# Side-chain replacements in a minibinder for the LeuA allosteric domain

The target is a Rhodobacterales protein containing the allosteric (dimerisation) domain of 2-isopropylmalate synthase, LeuA: MPKFFEIERYRVTVERRQNALHQMITVSEAVVVAKIAGKRVISASESHSDADDRDQGPINALSRALGKDLGPYQALIDDMKLVDFKVRITNGGTEAVTRVLIDSEDGQGRRWSTVGVSANIVDASFQALLDAINWKLIREGATPA

The starting design is a 74-residue minibinder: QTLRELFEELSEELIEEFRSVAEENDADPEDIEIIVSMVRNFPKSNKDINPKDIPLFYEFMSRQFSRLFGIDFQ

In silico complex, binder last:
Amino acid sequence: MPKFFEIERYRVTVERRQNALHQMITVSEAVVVAKIAGKRVISASESHSDADDRDQGPINALSRALGKDLGPYQALIDDMKLVDFKVRITNGGTEAVTRVLIDSEDGQGRRWSTVGVSANIVDASFQALLDAINWKLIREGATPA
Amino acid sequence: QTLRELFEELSEELIEEFRSVAEENDADPEDIEIIVSMVRNFPKSNKDINPKDIPLFYEFMSRQFSRLFGIDFQ
């Protein structure tokens, strides 16, 4: 697969704290450090579990951080959305391994699925999310920098 | 419709190949159904298919297969 950018590192944190109304909430933060055309870009995103009724946990924060500040690629992926997220954990003989299946959709109504595999659910999610972005870039005819 | 019908037929052939290779390597049946579902649903969710999409689809699904099972697929 073509290499459009490099992810140097990511950090996902989850904090349980009170909001201004003294309600216990979970705040998820993601920081992604990428290298695009020889330049380092740092992106951050935050999700609050109780901001609305939808799950906006650490994987949503990671997804948004991965999908922004991508320079020349940004316009090509702005119409992407995550439409399904499934996790399966197996005890396949030796250690638990997490499978993450992500379904993505673009503004043209095209859908595709990607999979991540890791003992760490965040890392499995990262693999699947990155592949989802890369597939979109490939379909759009993007050129590696 | 001919290109779409061909794409669907090629997808089912890919599914048979994925099943064969995965079963030969004692893969988890639930993982086999995951990759089968991914392959089968792709043509249904992509209405504007170009001939160039077929080799890209094969490369992409082979990557997903290799990641899921930890083996190379040709």

The target site combines strand residues, including R88, R99, L101 and R110 through V117, with a helix bearing Q127, D131, W135, I138 and R139. The binder meets it mainly through helices 2 and 3. Below, M1, P2 and all residues numbered above 74 are the target's; the rest are the binder's.

All structures here are computer models, and their binding effects are predicted rather than measured. Each variant is made from, and compared with, the best design so far, called the incumbent.

## Q64I and L68Q

Problem: Is the predicted effect of Q64I with L68Q on affinity positive, negative, or null?

Solution: Strongly negative. In helix 3, Q64 packs against target T114 and V115 and hydrogen-bonds to D131 and the V115 backbone. Isoleucine has no polar group to do this and only grazes them. Q68 trades leucine's contact with V115 for V117. The lost hydrogen bonds are a plausible cause, and the starting design remains the incumbent.

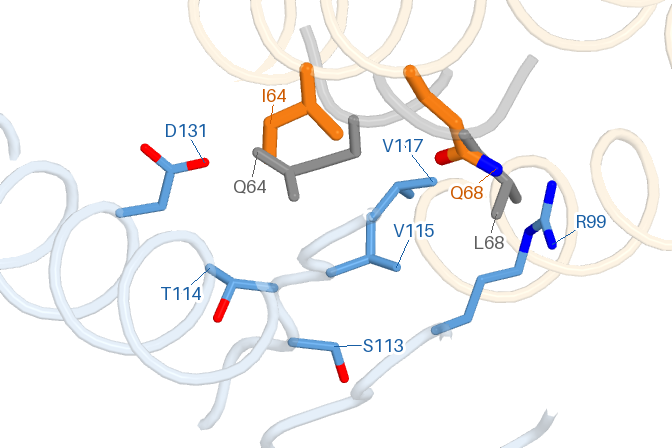
Q64I and L68Q near target T114, V115, V117 and D131, with old side chains gray, new ones orange and target residues blue. Here and below, any dashes link polar atoms that lie close in one sampled model; the discussion ignores those that don't recur across predictions.

## D28R and R67F

Problem: Would the D28R, R67F variant be expected to bind better or worse than the incumbent?

Solution: Worse. In helix 3, R67 hydrogen-bonds to the backbones of target V115 and Q127, packs along V115 through V117 and forms a salt bridge with D131. Phenylalanine merely brushes this area. Loop residue 28 gains contact with T90, but loses its salt bridge to R88 and brings positive charge near R99. Either replacement could be costly.

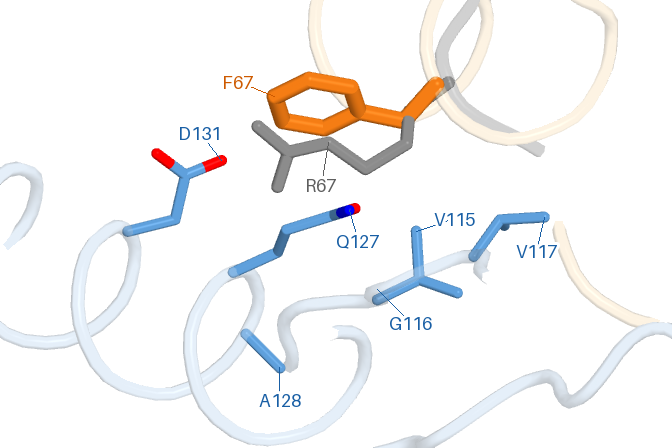
R67F beside target V115, Q127 and D131.

## D31L and R67K

Problem: Assess whether the D31L, R67K variant is likely to gain or lose affinity.

Solution: It is predicted to lose affinity. Lysine keeps the D131 salt bridge and the V115 backbone bond, but lacks arginine's packing and its bond to Q127. In helix 2, L31 still touches target R99 but gives up aspartate's salt bridges to R88 and R99. Both replacements remove polar links, so the blame cannot be divided.

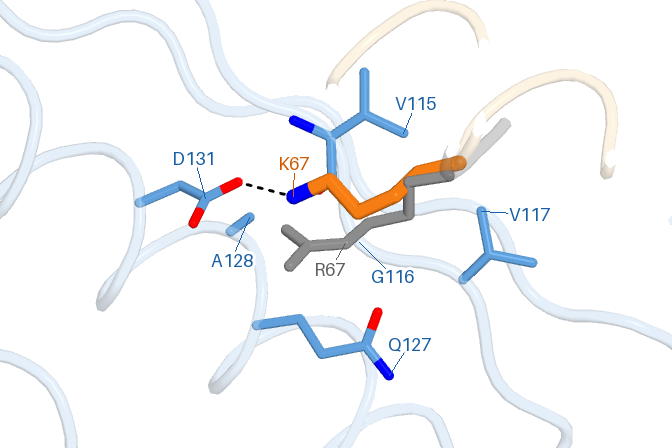
R67K beside target V115, Q127 and D131.

## F42A and R67Y

Problem: In the predictions, are F42A and R67Y a help, a hindrance, or neither?

Solution: A large hindrance. F42 in helix 2 rests against target W112 and W135, whereas alanine makes no lasting contact. Y67 loses arginine's hydrogen bonds and salt bridge, and tyrosine has no positive charge to offer D131.

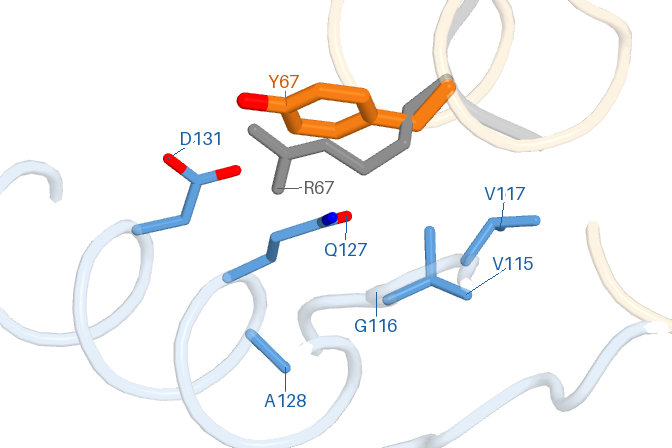
R67Y near target V115, V117 and D131.

## M38Q, E59M and R67H

Problem: Is the computed effect of M38Q, E59M and R67H on affinity positive, negative, or null?

Solution: Negative. M38 in helix 2 lies across target L101, S113 and T114, while the more polar glutamine keeps only S113. The shorter H67 retains just a hydrogen bond to D131. In helix 3, M59 gains packing on target M1 and P2, apparently too little to compensate.

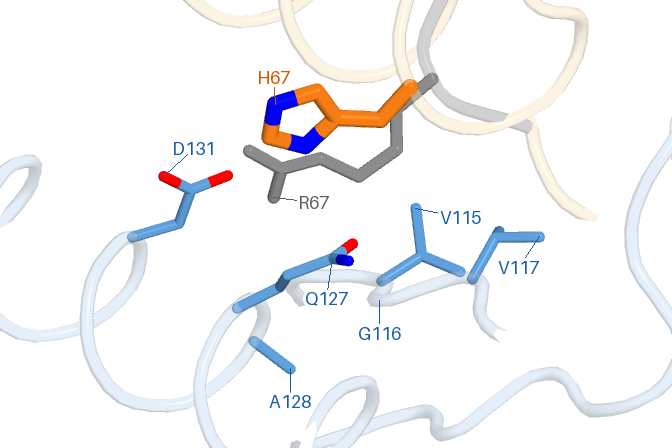
R67H near target V115, Q127 and D131.

## F60T and R67Q

Problem: Would the F60T, R67Q variant be predicted to bind better or worse than the incumbent?

Solution: Much worse. F60 in helix 3 spans target T114 and W135, linking strand and helix, but the small threonine reaches only W135. Neutral Q67 hydrogen-bonds to Q127 and loses the D131 salt bridge. Lost packing and lost charge pairing may both contribute.

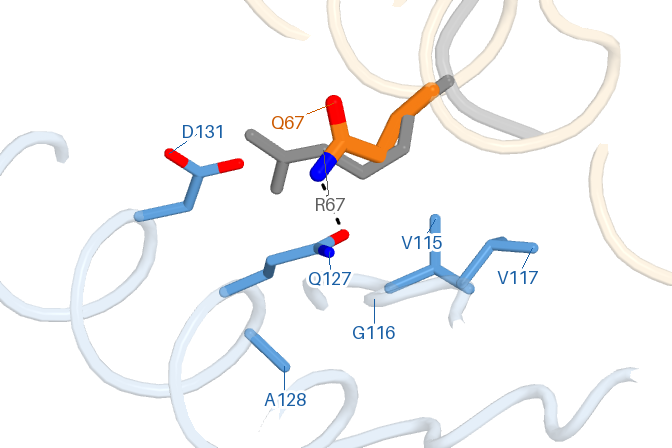
R67Q near target V115, Q127 and D131.

## F42D and L68V

Problem: Assess whether the F42D, L68V variant is likely to gain or lose affinity.

Solution: A loss is predicted. D42 exchanges aromatic packing for a hydrogen bond to target W135 and a salt bridge to R139, while the binder's N46 loses its bonds to R111 and R139. V68 keeps contact with V115 and adds a backbone bond to R99. The new polar links may simply displace existing ones.

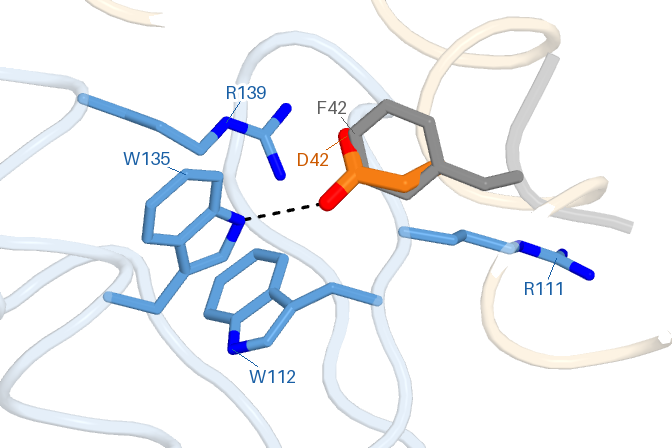
F42D among target W112, W135 and R139.

## M38Q and L56F

Problem: What is the modelled verdict on M38Q with L56F: help, hindrance, or neither?

Solution: A hindrance. Q38 again loses target L101 and T114. In helix 3, F56 touches the same W135 and I138 as leucine, so its bulk brings no new partner. Thinner packing at 38 is a reasonable suspect, though F42 also loses contact with W112.

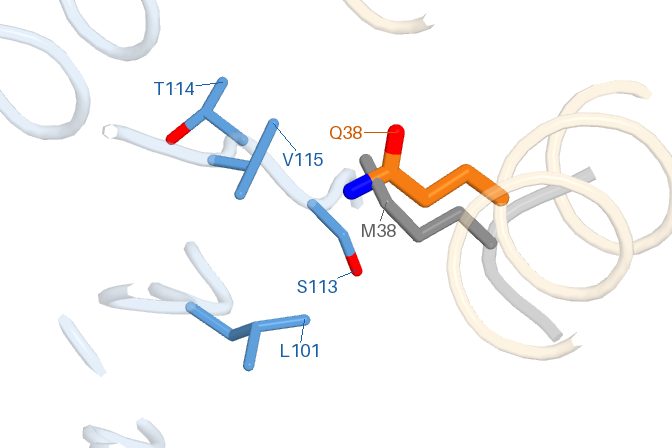
M38Q near target L101, S113 and T114.

## M38Y and L56R

Problem: Is the predicted effect of M38Y with L56R on affinity positive, negative, or null?

Solution: Negative. Y38 keeps target S113 and T114 but misses L101, suggesting that a rigid ring fits less well than flexible methionine. R56 keeps I138, loses W135 and adds positive charge near a helix that already carries R139.

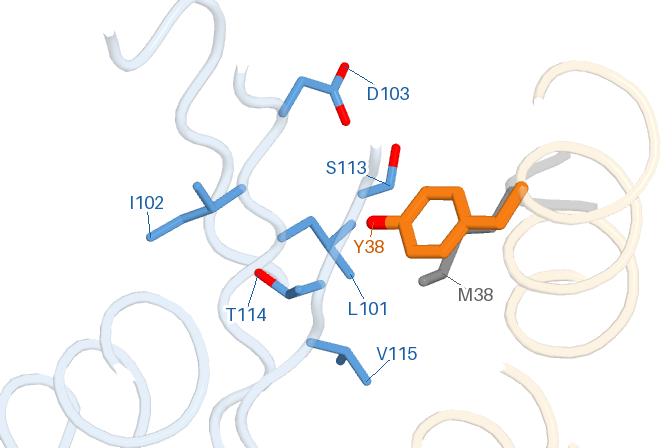
M38Y near target L101, S113 and T114.

## E30D, D31F and F60W

Problem: Would the E30D, D31F, F60W variant be expected to bind better or worse than the incumbent?

Solution: Far worse. In helix 2, the shorter D30 loses glutamate's salt bridge to target R88, and F31 packs against R88 and R99 without pairing their charges. W60 adds contacts with M1 and D131. The extra packing probably cannot repay the lost salt bridges, although tryptophan's own effect is unresolved.

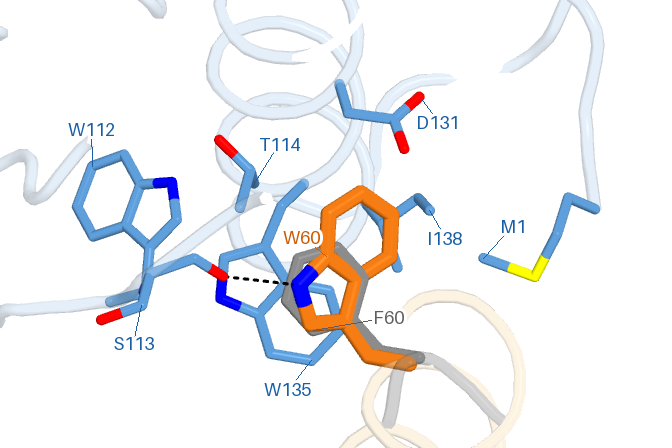
F60W among target M1, T114, D131 and W135.

## M38N and F60I

Problem: Assess whether the M38N, F60I variant is likely to gain or lose affinity.

Solution: It is expected to lose affinity. The short, polar N38 only skims target S113, and I60 keeps W135 but loses T114. Both replacements withdraw packing from the same target strand, which may explain the decline.

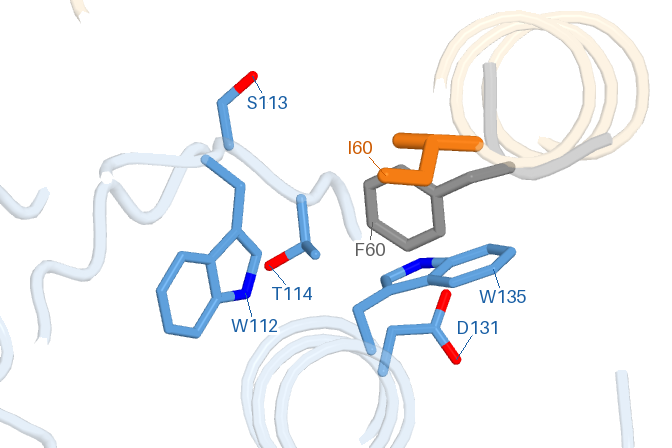
F60I near target T114 and W135.

## E59L and R67Y

Problem: In the predictions, are E59L and R67Y a help, a hindrance, or neither?

Solution: A severe hindrance. L59 packs on target M1, which glutamate scarcely reaches, while Y67 again forfeits arginine's polar network. Since position 59 gives up little contact, R67Y is the likelier cause.

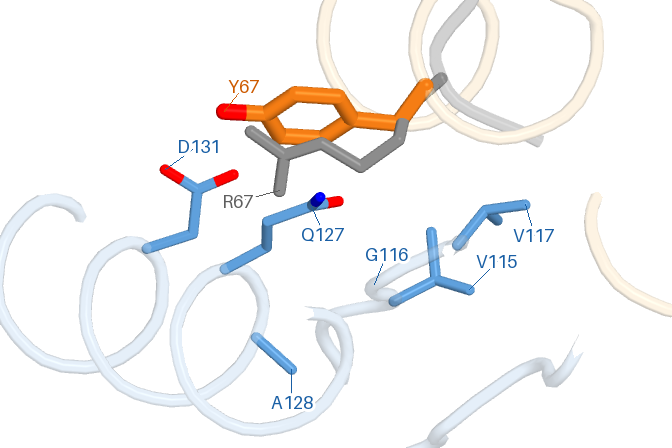
R67Y beside target V115, Q127 and D131.

## M38L, R63N and R67K

Problem: Is the computed effect of M38L, R63N and R67K on affinity positive, negative, or null?

Solution: Strongly negative. L38 keeps target S113 and trades L101 and T114 for V115. In helix 3, R63 packs on M1 and forms a salt bridge with D131, whereas asparagine keeps only M1. K67 holds V115 and D131 but loses Q127. Several partial losses plausibly add up.

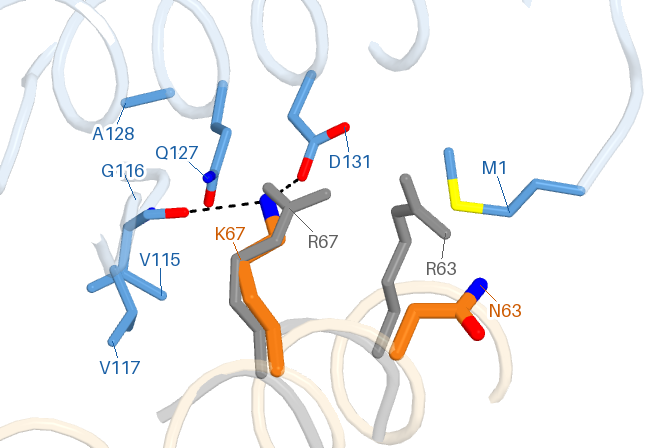
R67K and R63N near target M1, V115, Q127 and D131.

## K52E and R63H

Problem: Would the K52E, R63H variant be predicted to bind better or worse than the incumbent?

Solution: Better, so it becomes the incumbent, carrying both replacements forward. H63 keeps target M1 and meets D131 with a hydrogen bond instead of a salt bridge. Position 52 in helix 3 has no lasting contact either way, and R67 loses V117 and its bond to the Q127 backbone. These contacts do not explain the gain. Reduced positive charge may suit this arginine-rich site, but neither replacement is tested alone.

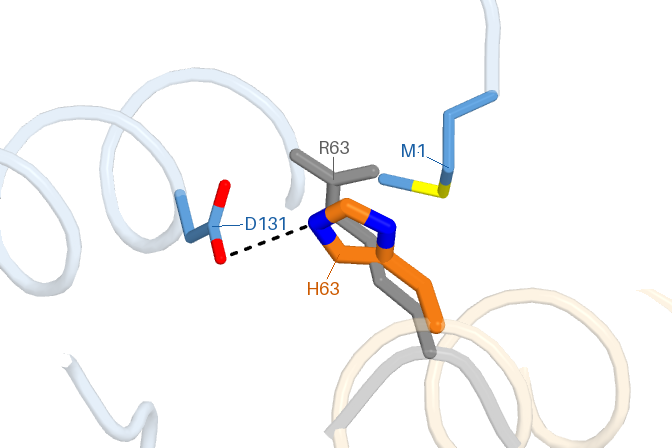
R63H beside target M1 and D131.

## N46H and R67F

Problem: Assess whether the N46H, R67F variant is likely to gain or lose affinity.

Solution: A large loss is predicted. In the loop after helix 2, H46 keeps a hydrogen bond to target R139 and packs on R110 and R139, but drops asparagine's bond to the R111 backbone. F67 again loses the V115 backbone bond and the D131 salt bridge, probably the greater cost.

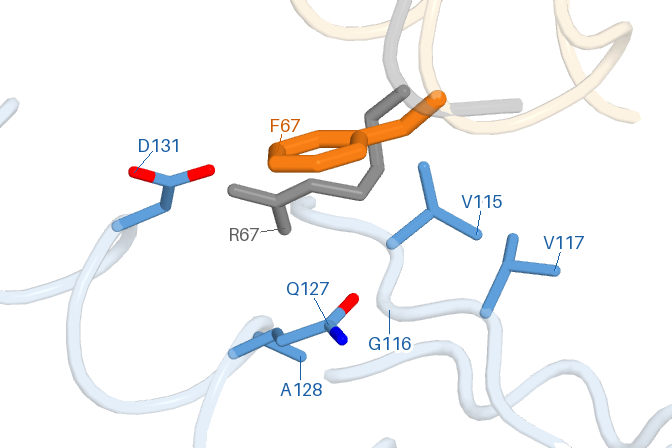
R67F near target V115, Q127 and D131.

## F42L and E59D

Problem: What is the modelled verdict on F42L with E59D: help, hindrance, or neither?

Solution: Neither, really, and the incumbent stays. L42 loses both target tryptophans, and D59 loses the bond that E59 makes to the M1 backbone in the incumbent. Meanwhile the binder's F57 gains contact with W135 and R139, perhaps compensating. F42's packing therefore seems dispensable in this setting.

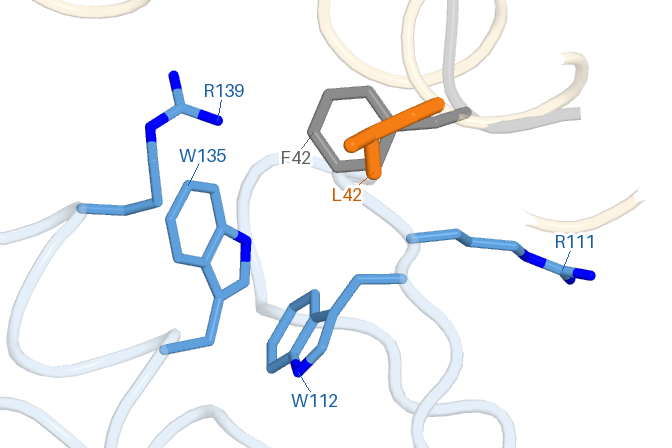
F42L near target W112 and W135.

## L3V, D53Q and L56A

Problem: Is the predicted effect of L3V, D53Q and L56A on affinity positive, negative, or null?

Solution: Positive, and all three enter the new incumbent. In helix 3, Q53 exchanges a salt bridge to target R139 for hydrogen bonds to its side chain and backbone. A56 only grazes W135 and I138, and position 3 in helix 1 stays clear of the target. The binder's D48 gains a salt bridge to R110. A smaller residue at 56 may let this region settle differently, but the credit cannot be assigned to one replacement.

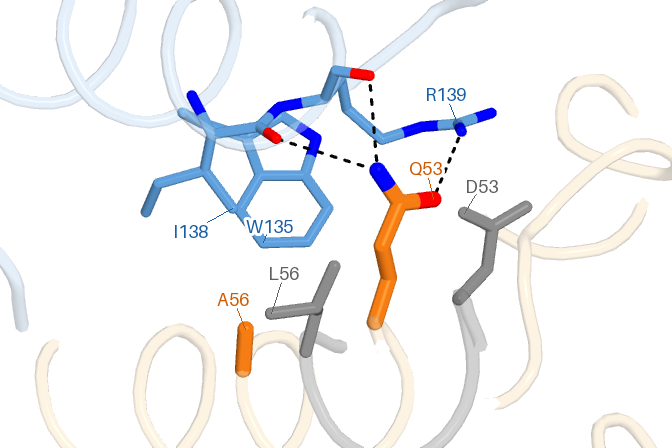
D53Q and L56A beside target W135, I138 and R139.

## The resulting design

The best design overall carries L3V, K52E, D53Q, L56A and R63H: QTVRELFEELSEELIEEFRSVAEENDADPEDIEIIVSMVRNFPKSNKDINPEQIPAFYEFMSHQFSRLFGIDFQ

It is predicted to bind far better than the starting design, and its interface is modelled with confidence.

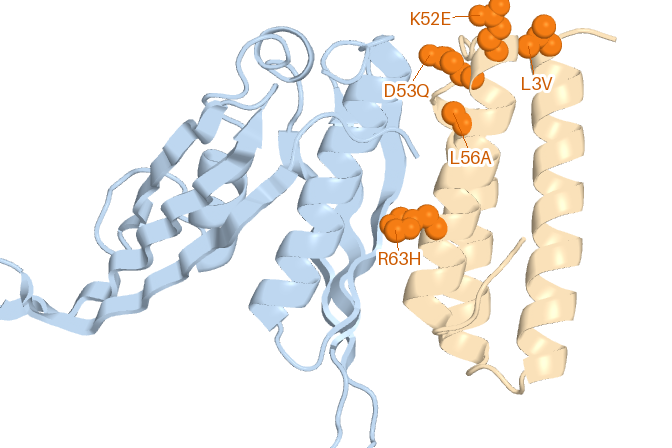
The whole final complex, with the target pale blue, the binder pale orange and side chains that differ from the start as orange spheres.

## What this target wants

Every variant combines replacements, so these preferences are inferences. The predictions most consistently favor arginine at binder position 67, where it joins a salt bridge to target D131 with backbone hydrogen bonds and packing. Every variant replacing it fares worse, even with lysine. Nearby, they favor hydrogen-bonding side chains directed at D131, namely Q64 and H63.

For packing, they favor flexible M38 across target L101, S113 and T114, and aromatic F60 between T114 and W135. F42 sits against the target's tryptophans, though a variant with leucine there holds level, and position 56 can be as small as alanine.

Around the edges, the predictions favor acidic D28, E30 and D31 facing target R88 and R99, with N46, D48 and Q53 engaging R110, R111 and R139. They disfavor polar substitutes at 38, smaller side chains at 60, added positive charge near the target's arginines, and above all trading salt bridges or backbone hydrogen bonds for hydrophobic bulk.